Designing a nanobody against Immunity protein 51

The surface that the nanobody covered on Immunity protein 51, from Micromonospora, centred on β-strands bearing mostly nonpolar side chains. Around them lay a loop of tyrosine, proline and histidine, a helix carrying glutamates, and another loop with a glutamate of its own. Every structure and binding effect described here was predicted by computation, and none was measured.

Target sequence: MLDDPATFAPFVLLEYPHAPGTYCLILTNEQMEEVAERFEEAGAEGNGHDWEALAEAVVQTREPGLADDLSFTSESGTFAVNSTNLDALRRLASILHSAYHDEALLSALLRDAGPDTSVR

Starting nanobody: EVQLVESGGGLVQAGGSLRLSCVASGIRSISPLMAWYRQPPGNERDWVATIQMRDTYYADSVKGRFTVSRDNAKNTLYLQMNSLEPEDTATYYCWDYIRRIWGQGTLVTVSS

The two are predicted to dock like this:
Amino acid sequence: MLDDPATFAPFVLLEYPHAPGTYCLILTNEQMEEVAERFEEAGAEGNGHDWEALAEAVVQTREPGLADDLSFTSESGTFAVNSTNLDALRRLASILHSAYHDEALLSALLRDAGPDTSVR
Amino acid sequence: EVQLVESGGGLVQAGGSLRLSCVASGIRSISPLMAWYRQPPGNERDWVATIQMRDTYYADSVKGRFTVSRDNAKNTLYLQMNSLEPEDTATYYCWDYIRRIWGQGTLVTVSS
Repeated sequence: MLDDPATFAPFVLLEYPHAPGTYCLILTNEQMEEVAERFEEAGAEGNGHDWEALAEAVVQTREPGLADDLSFTSESGTFAVNSTNLDALRRLASILHSAYHDEALLSALLRDAGPDTSVR
Repeated sequence: EVQLVESGGGLVQAGGSLRLSCVASGIRSISPLMAWYRQPPGNERDWVATIQMRDTYYADSVKGRFTVSRDNAKNTLYLQMNSLEPEDTATYYCWDYIRRIWGQGTLVTVSS
């Protein structure tokens, strides 16, 4: 069963109707704009590609075992990651949700994980 | 206030075509993940088609006959329905997966 919609807000965690057992974690441009300032301080726009780069860096440093379970399909207007492993998405969602709502954490993750070099 | 309004439904003979529109208002851009559902008389809503960014997906019963698309400049989702069958008779709804809102529906009736 999927989590309550508020658990990872404003990220949306859903199961695809055409592919039961495949899940997606999404963040859209309107919500990314709300925190873009932290990315801009790091030299990035704060778009879907930038969130993808951050998510990849977070996985590499904090949850490297998840990497094979995740498939990113982001565009500039949308951060999106897919998996058949719901728990993997929940773990990533938890970290990204915390970063979204805690600007000091977001800034630290952008600085420490190396997204500055990949999102420039 | 965000609203989805469907249009383009009507009465059509079997084998005919219709194009449904779903116009989104009160938003800057249509969501990247949108779908069409339909509710046949006396039944629950059934999934018809989904568009995710550029990718499209279809229920087996409509593959090859229906095409979902969107026009981001007009905040509009489309469903082109060809080779219509009486079994396609339903109220058609658009669905925004991100905002979790439904449109009010548009009735399609396919006569034999």

Residues are numbered sequentially along each chain, without an antibody numbering scheme. All mutations were in the nanobody, and each round was compared with the parent sequence, the best design up to that point.

Round 1. Arg99Asn, in CDR3, ranked about the same as the parent sequence. Arg99 had formed a salt bridge with target Glu30, whereas the short, neutral asparagine made no steady contact. The backbone of binder Arg28 gained a hydrogen bond to the same glutamate, which may have offset the loss. The mutation was not kept.

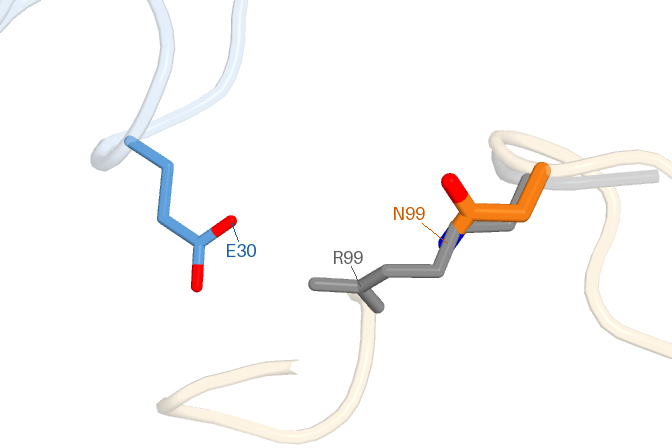
Arg99Asn beside target Glu30, with the old side chain in gray, the new one in orange and the target in blue. The close-ups each come from a single predicted structure, whose polar contacts are dashed; some don't hold up in repeat predictions, and the text doesn't count them.

Round 2. Leu33Phe in CDR1, with Gln52Phe in CDR2, ranked better. Leu33 had touched target Leu14, and Phe33 reached Cys24 and Ile26 as well. Position 52 gave up a hydrogen bond to target Tyr16 but still packed against it, and added Pro17 and His18. Large nonpolar rings probably covered this hydrophobic surface more fully, although neither could be credited alone. Both entered the parent sequence.

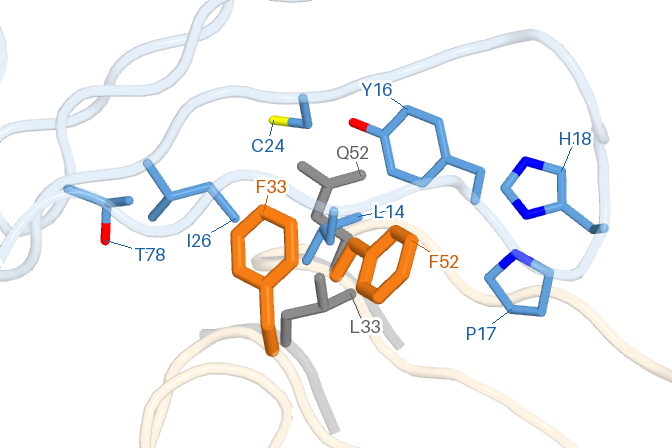
Leu33Phe and Gln52Phe among target Leu14, Tyr16, Pro17, His18, Cys24 and Ile26.

Round 3. Ile30Met, in CDR1, improved the ranking and was carried forward. Neither side chain touched the target steadily, so direct contacts did not explain the gain. Binder Phe33 now also packed against target Tyr16, hinting at an indirect adjustment of the loop. In this new parent sequence, binder Phe52 lay against target Tyr16, Cys24 and Ile26.

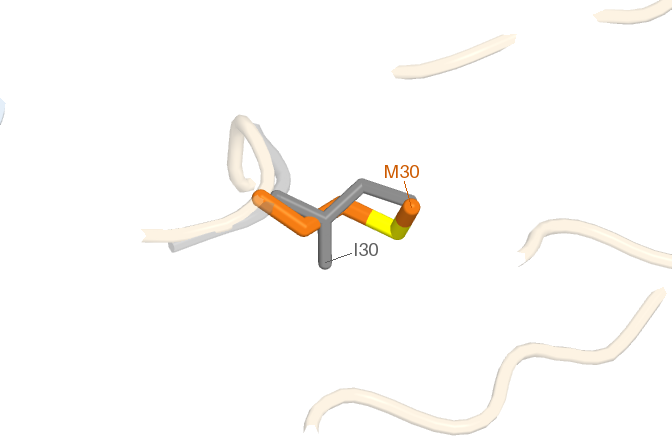
Ile30Met, with no target residue close enough to be drawn.

Round 4. Arg28Asn in CDR1 and Ile98Leu in CDR3 together ranked far worse. Asparagine lost the salt bridge from Arg28 to target Glu33, while leucine retained the isoleucine's contacts with target Val12, Ile26 and Thr28. The missing charge pair was the visible change, but this round could not separate it from a subtler change of fit at position 98.

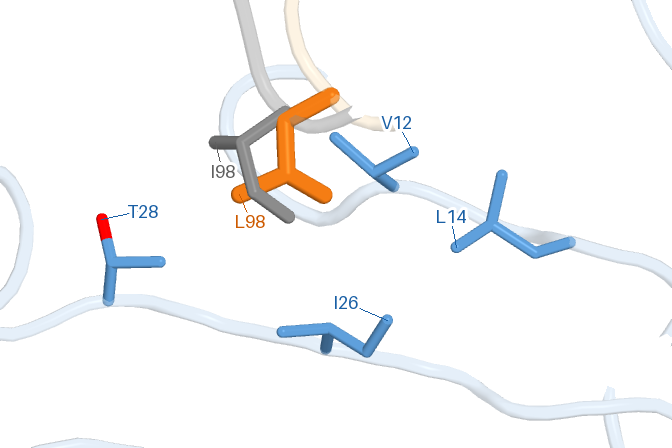
Ile98Leu against target Val12, Leu14, Ile26 and Thr28.

Round 5. With Tyr57Ala in CDR2 and Ile98Tyr in CDR3, the design ranked far worse. Ala57 still touched target His18, though with only a methyl group in place of a ring. Tyr98 kept the contacts with target Val12, Ile26 and Thr28 and added a hydrogen bond to the backbone of Pro10. Too little side chain at 57, too much at 98, or both may have outweighed that bond.

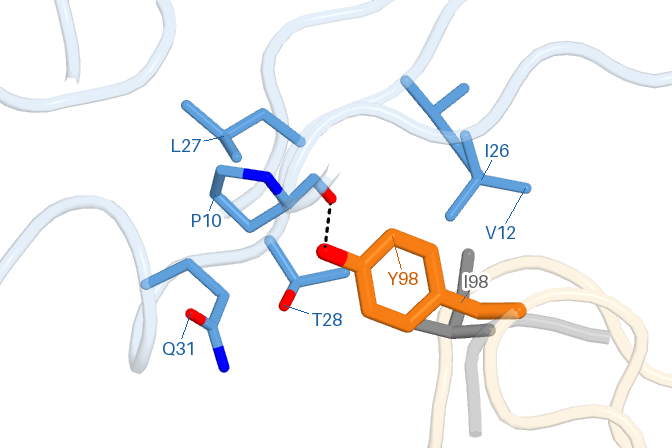
Ile98Tyr near target Pro10, Val12, Ile26 and Thr28.

Round 6. Tyr97Trp, in CDR3, ranked far worse on its own. Both rings packed against target Leu14 and Pro17, so the contacts offered no explanation. The broader indole may simply have fitted less well where tyrosine sat.

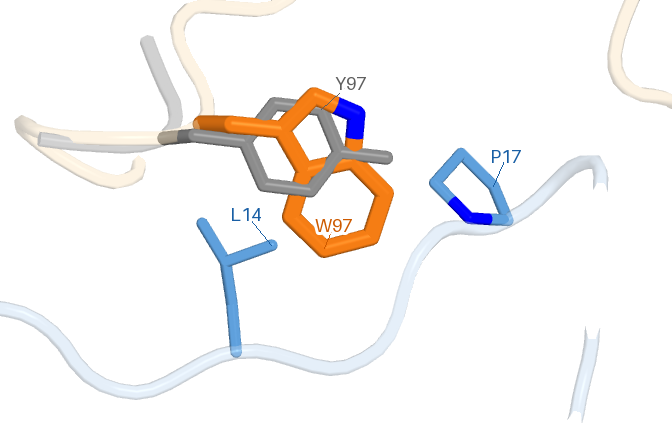
Tyr97Trp beside target Leu14 and Pro17.

Round 7. Pairing Pro32His in CDR1 with Phe52Val in CDR2 gave a far worse ranking. Position 32 exchanged packing against target Thr28 for a hydrogen bond to Thr78. Val52 stayed on target Tyr16 but no longer reached Cys24 or Ile26. The loss of nonpolar cover was a plausible cause, as was freeing a loop that proline had restrained.

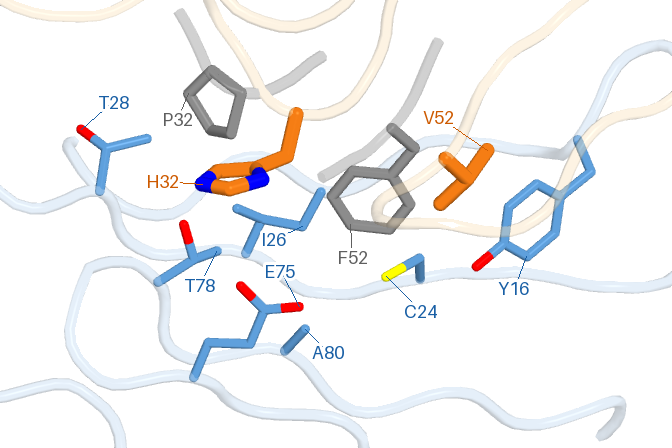
Pro32His and Phe52Val with target Tyr16, Cys24, Ile26, Thr28 and Thr78.

Round 8. Met53Leu and Tyr57Gly, both in CDR2, ranked far worse. Leucine lay against target Glu75 and Thr78 as methionine had, and binder Phe52 gained a contact with target Ala80. Glycine, however, only grazed target His18, where the tyrosine had packed. Removing that ring and loosening the backbone seemed the likelier cost, but leucine was not tested separately.

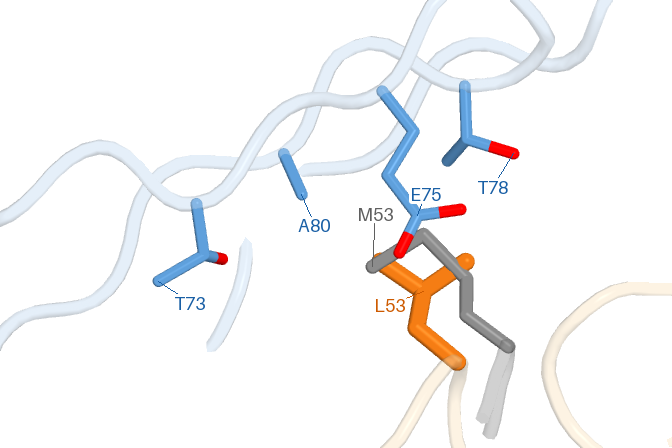
Met53Leu near target Thr73, Glu75, Thr78 and Ala80.

Round 9. Arg28Glu, in CDR1, ranked worse. The salt bridge to target Glu33 disappeared, and the new glutamate found no steady partner. A negative side chain would be expected to suit this acidic helix poorly, and the result suggested that the arginine's positive charge was useful.

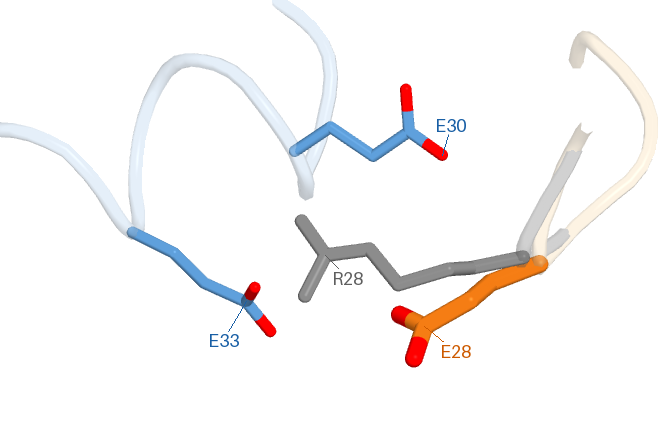
Arg28Glu beside target Glu30 and Glu33.

Round 10. The CDR1 pair Ser29Pro and Phe33Ser ranked far worse. Proline lost the serine's faint contact with target Glu30. Phe33 had covered target Leu14, Tyr16 and Ile26, whereas Ser33 merely brushed Ile26. Binder Phe52 moved from target Cys24 and Ile26 to Leu14, and binder Arg28 came to rest against Glu30. A small polar residue probably left the hydrophobic centre underfilled, though proline may also have distorted the loop.

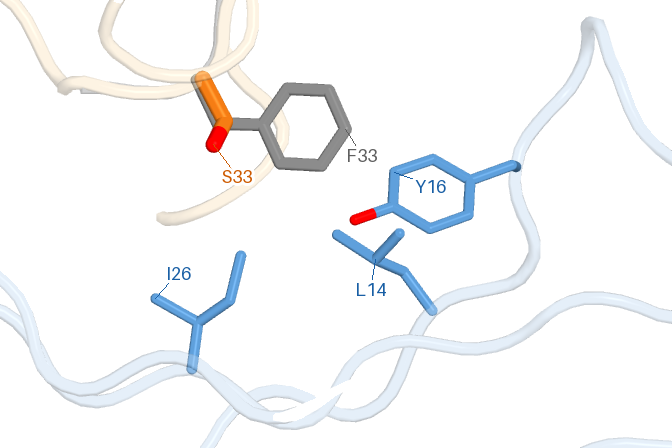
Phe33Ser over target Leu14, Tyr16 and Ile26.

Round 11. After Phe52Tyr, in CDR2, the design ranked worse. The added hydroxyl came with a hydrogen bond to target Tyr16, and the ring still packed against Tyr16 and Ile26, but contact with Cys24 was lost. Close nonpolar packing appeared to be worth more here than a polar bond.

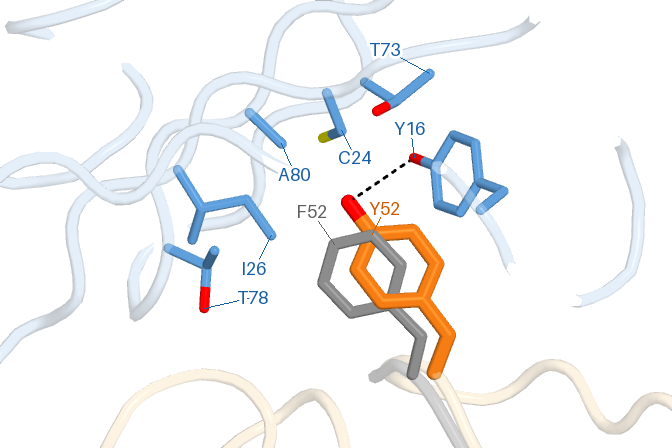
Phe52Tyr among target Tyr16, Cys24 and Ile26.

Round 12. Tyr57Arg, in CDR2, produced a far worse ranking. The long, charged side chain scarcely met target His18. Packing also disappeared elsewhere: binder Phe33 left target Ile26, framework Trp47 left target Pro17, and binder Ile98 left target Thr28. The ring at 57 may therefore have helped to seat the whole nanobody.

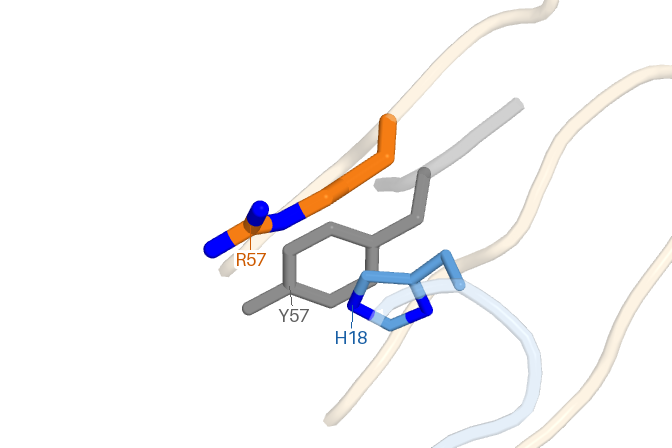
Tyr57Arg beside target His18.

Round 13. Ile98Leu, in CDR3 and this time alone, ranked far worse. Leucine kept target Val12 and Ile26 but lost Thr28. Since the two side chains are isomers, the position seemed sensitive to shape, perhaps to isoleucine's branch near the backbone. This mutation could have accounted for much of the drop in round 4, even though the Thr28 contact survived there.

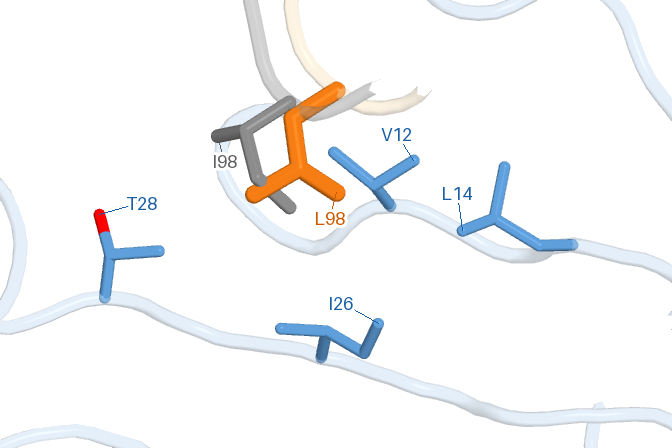
Ile98Leu with target Val12, Leu14, Ile26 and Thr28.

Round 14. Arg28Gln in CDR1, combined with Tyr97Trp in CDR3, ranked far worse. Neutral glutamine lost the salt bridge to target Glu33 and made no steady contact in its place. Tryptophan left target Leu14 and Pro17 and only skimmed Val12. Because Tyr97Trp had been very costly by itself, the glutamine's share remained unknown.

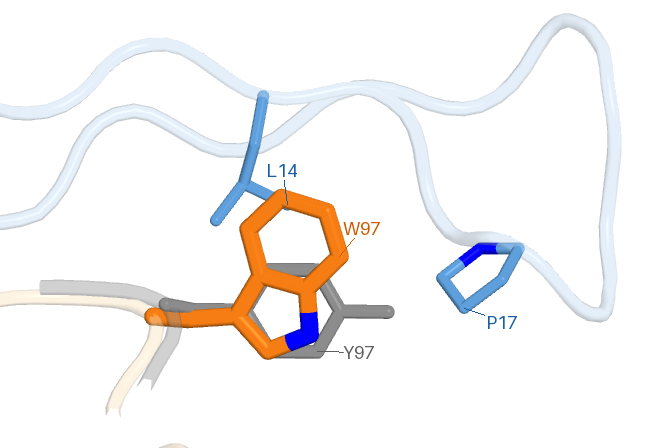
Tyr97Trp near target Leu14 and Pro17.

Round 15. A design carrying Tyr57Gln in CDR2 and Ile98Tyr in CDR3 ranked far worse. Glutamine still packed against target His18. Tyr98 again touched target Val12, Ile26 and Thr28 and bonded to the Pro10 backbone, while binder Ser29 gained a hydrogen bond to target Asn29. The contacts did not explain the fall. As in round 5, the lost ring at 57 and the extra bulk at 98 were both suspects.

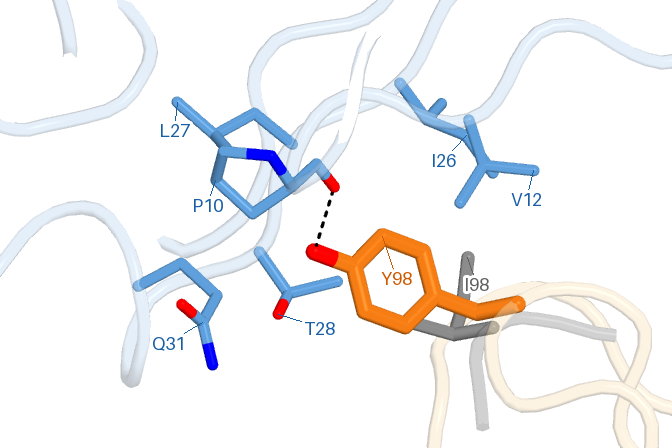
Ile98Tyr alongside target Pro10, Val12, Ile26 and Thr28.

Round 16. Ser29Tyr in CDR1, with Tyr57His in CDR2, ranked better, and both were kept. Where serine had hardly reached target Glu30, tyrosine lay along Asn29, Glu30 and Glu33 and formed a hydrogen bond to Glu33. His57 preserved the packing against target His18 and added a hydrogen bond to it. Each combined a ring with a polar bond, which probably suited these polar edges of the site, but their separate effects were not resolved.

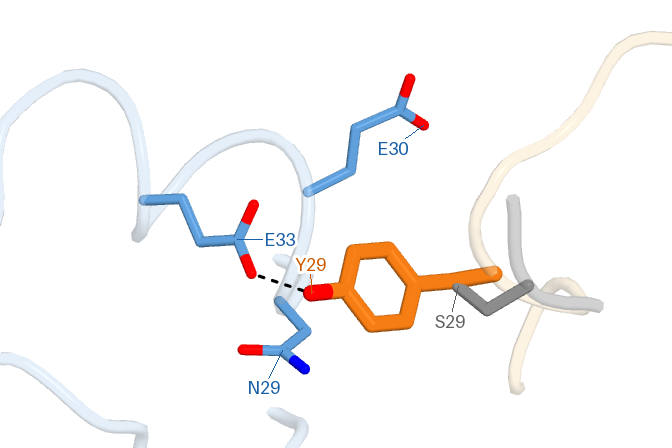
Ser29Tyr against target Asn29, Glu30 and Glu33.

The design from round 16 was the best overall. It carried Ser29Tyr, Ile30Met, Leu33Phe, Gln52Phe and Tyr57His, ranked far better than the starting nanobody, and had an interface predicted with confidence.

Final nanobody: EVQLVESGGGLVQAGGSLRLSCVASGIRYMSPFMAWYRQPPGNERDWVATIFMRDTHYADSVKGRFTVSRDNAKNTLYLQMNSLEPEDTATYYCWDYIRRIWGQGTLVTVSS

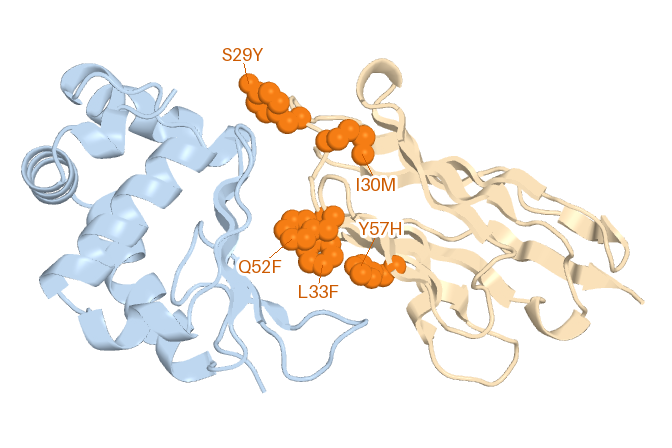
The final complex, with the target in pale blue, the nanobody in pale orange and the side chains that differ from the start as orange spheres.

For this target, the predictions favor a closely fitted hydrophobic centre. That means phenylalanines at binder positions 33 and 52 over target Leu14, Tyr16, Cys24 and Ile26, tyrosine at 97 against Leu14 and Pro17, and isoleucine at 98 against Val12, Ile26 and Thr28. Methionine is preferred to isoleucine at 30, apparently for indirect reasons.

At the rim, the predictions favor arginine at binder position 28 and tyrosine at 29 facing target Glu33, with histidine or tyrosine at 57 against target His18. Binder Pro32, Trp47, Met53, Arg54 and Arg100 also touched the target, but were never changed singly. The salt bridge from binder Arg99 appeared dispensable.

The predictions argue against glutamate at 28, tyrosine at 52, arginine at 57, tryptophan at 97 and leucine at 98, and less directly against small side chains at 33, 52 and 57. Even conservative swaps in the centre lowered the ranking, and a new hydrogen bond was no guarantee of better predicted binding.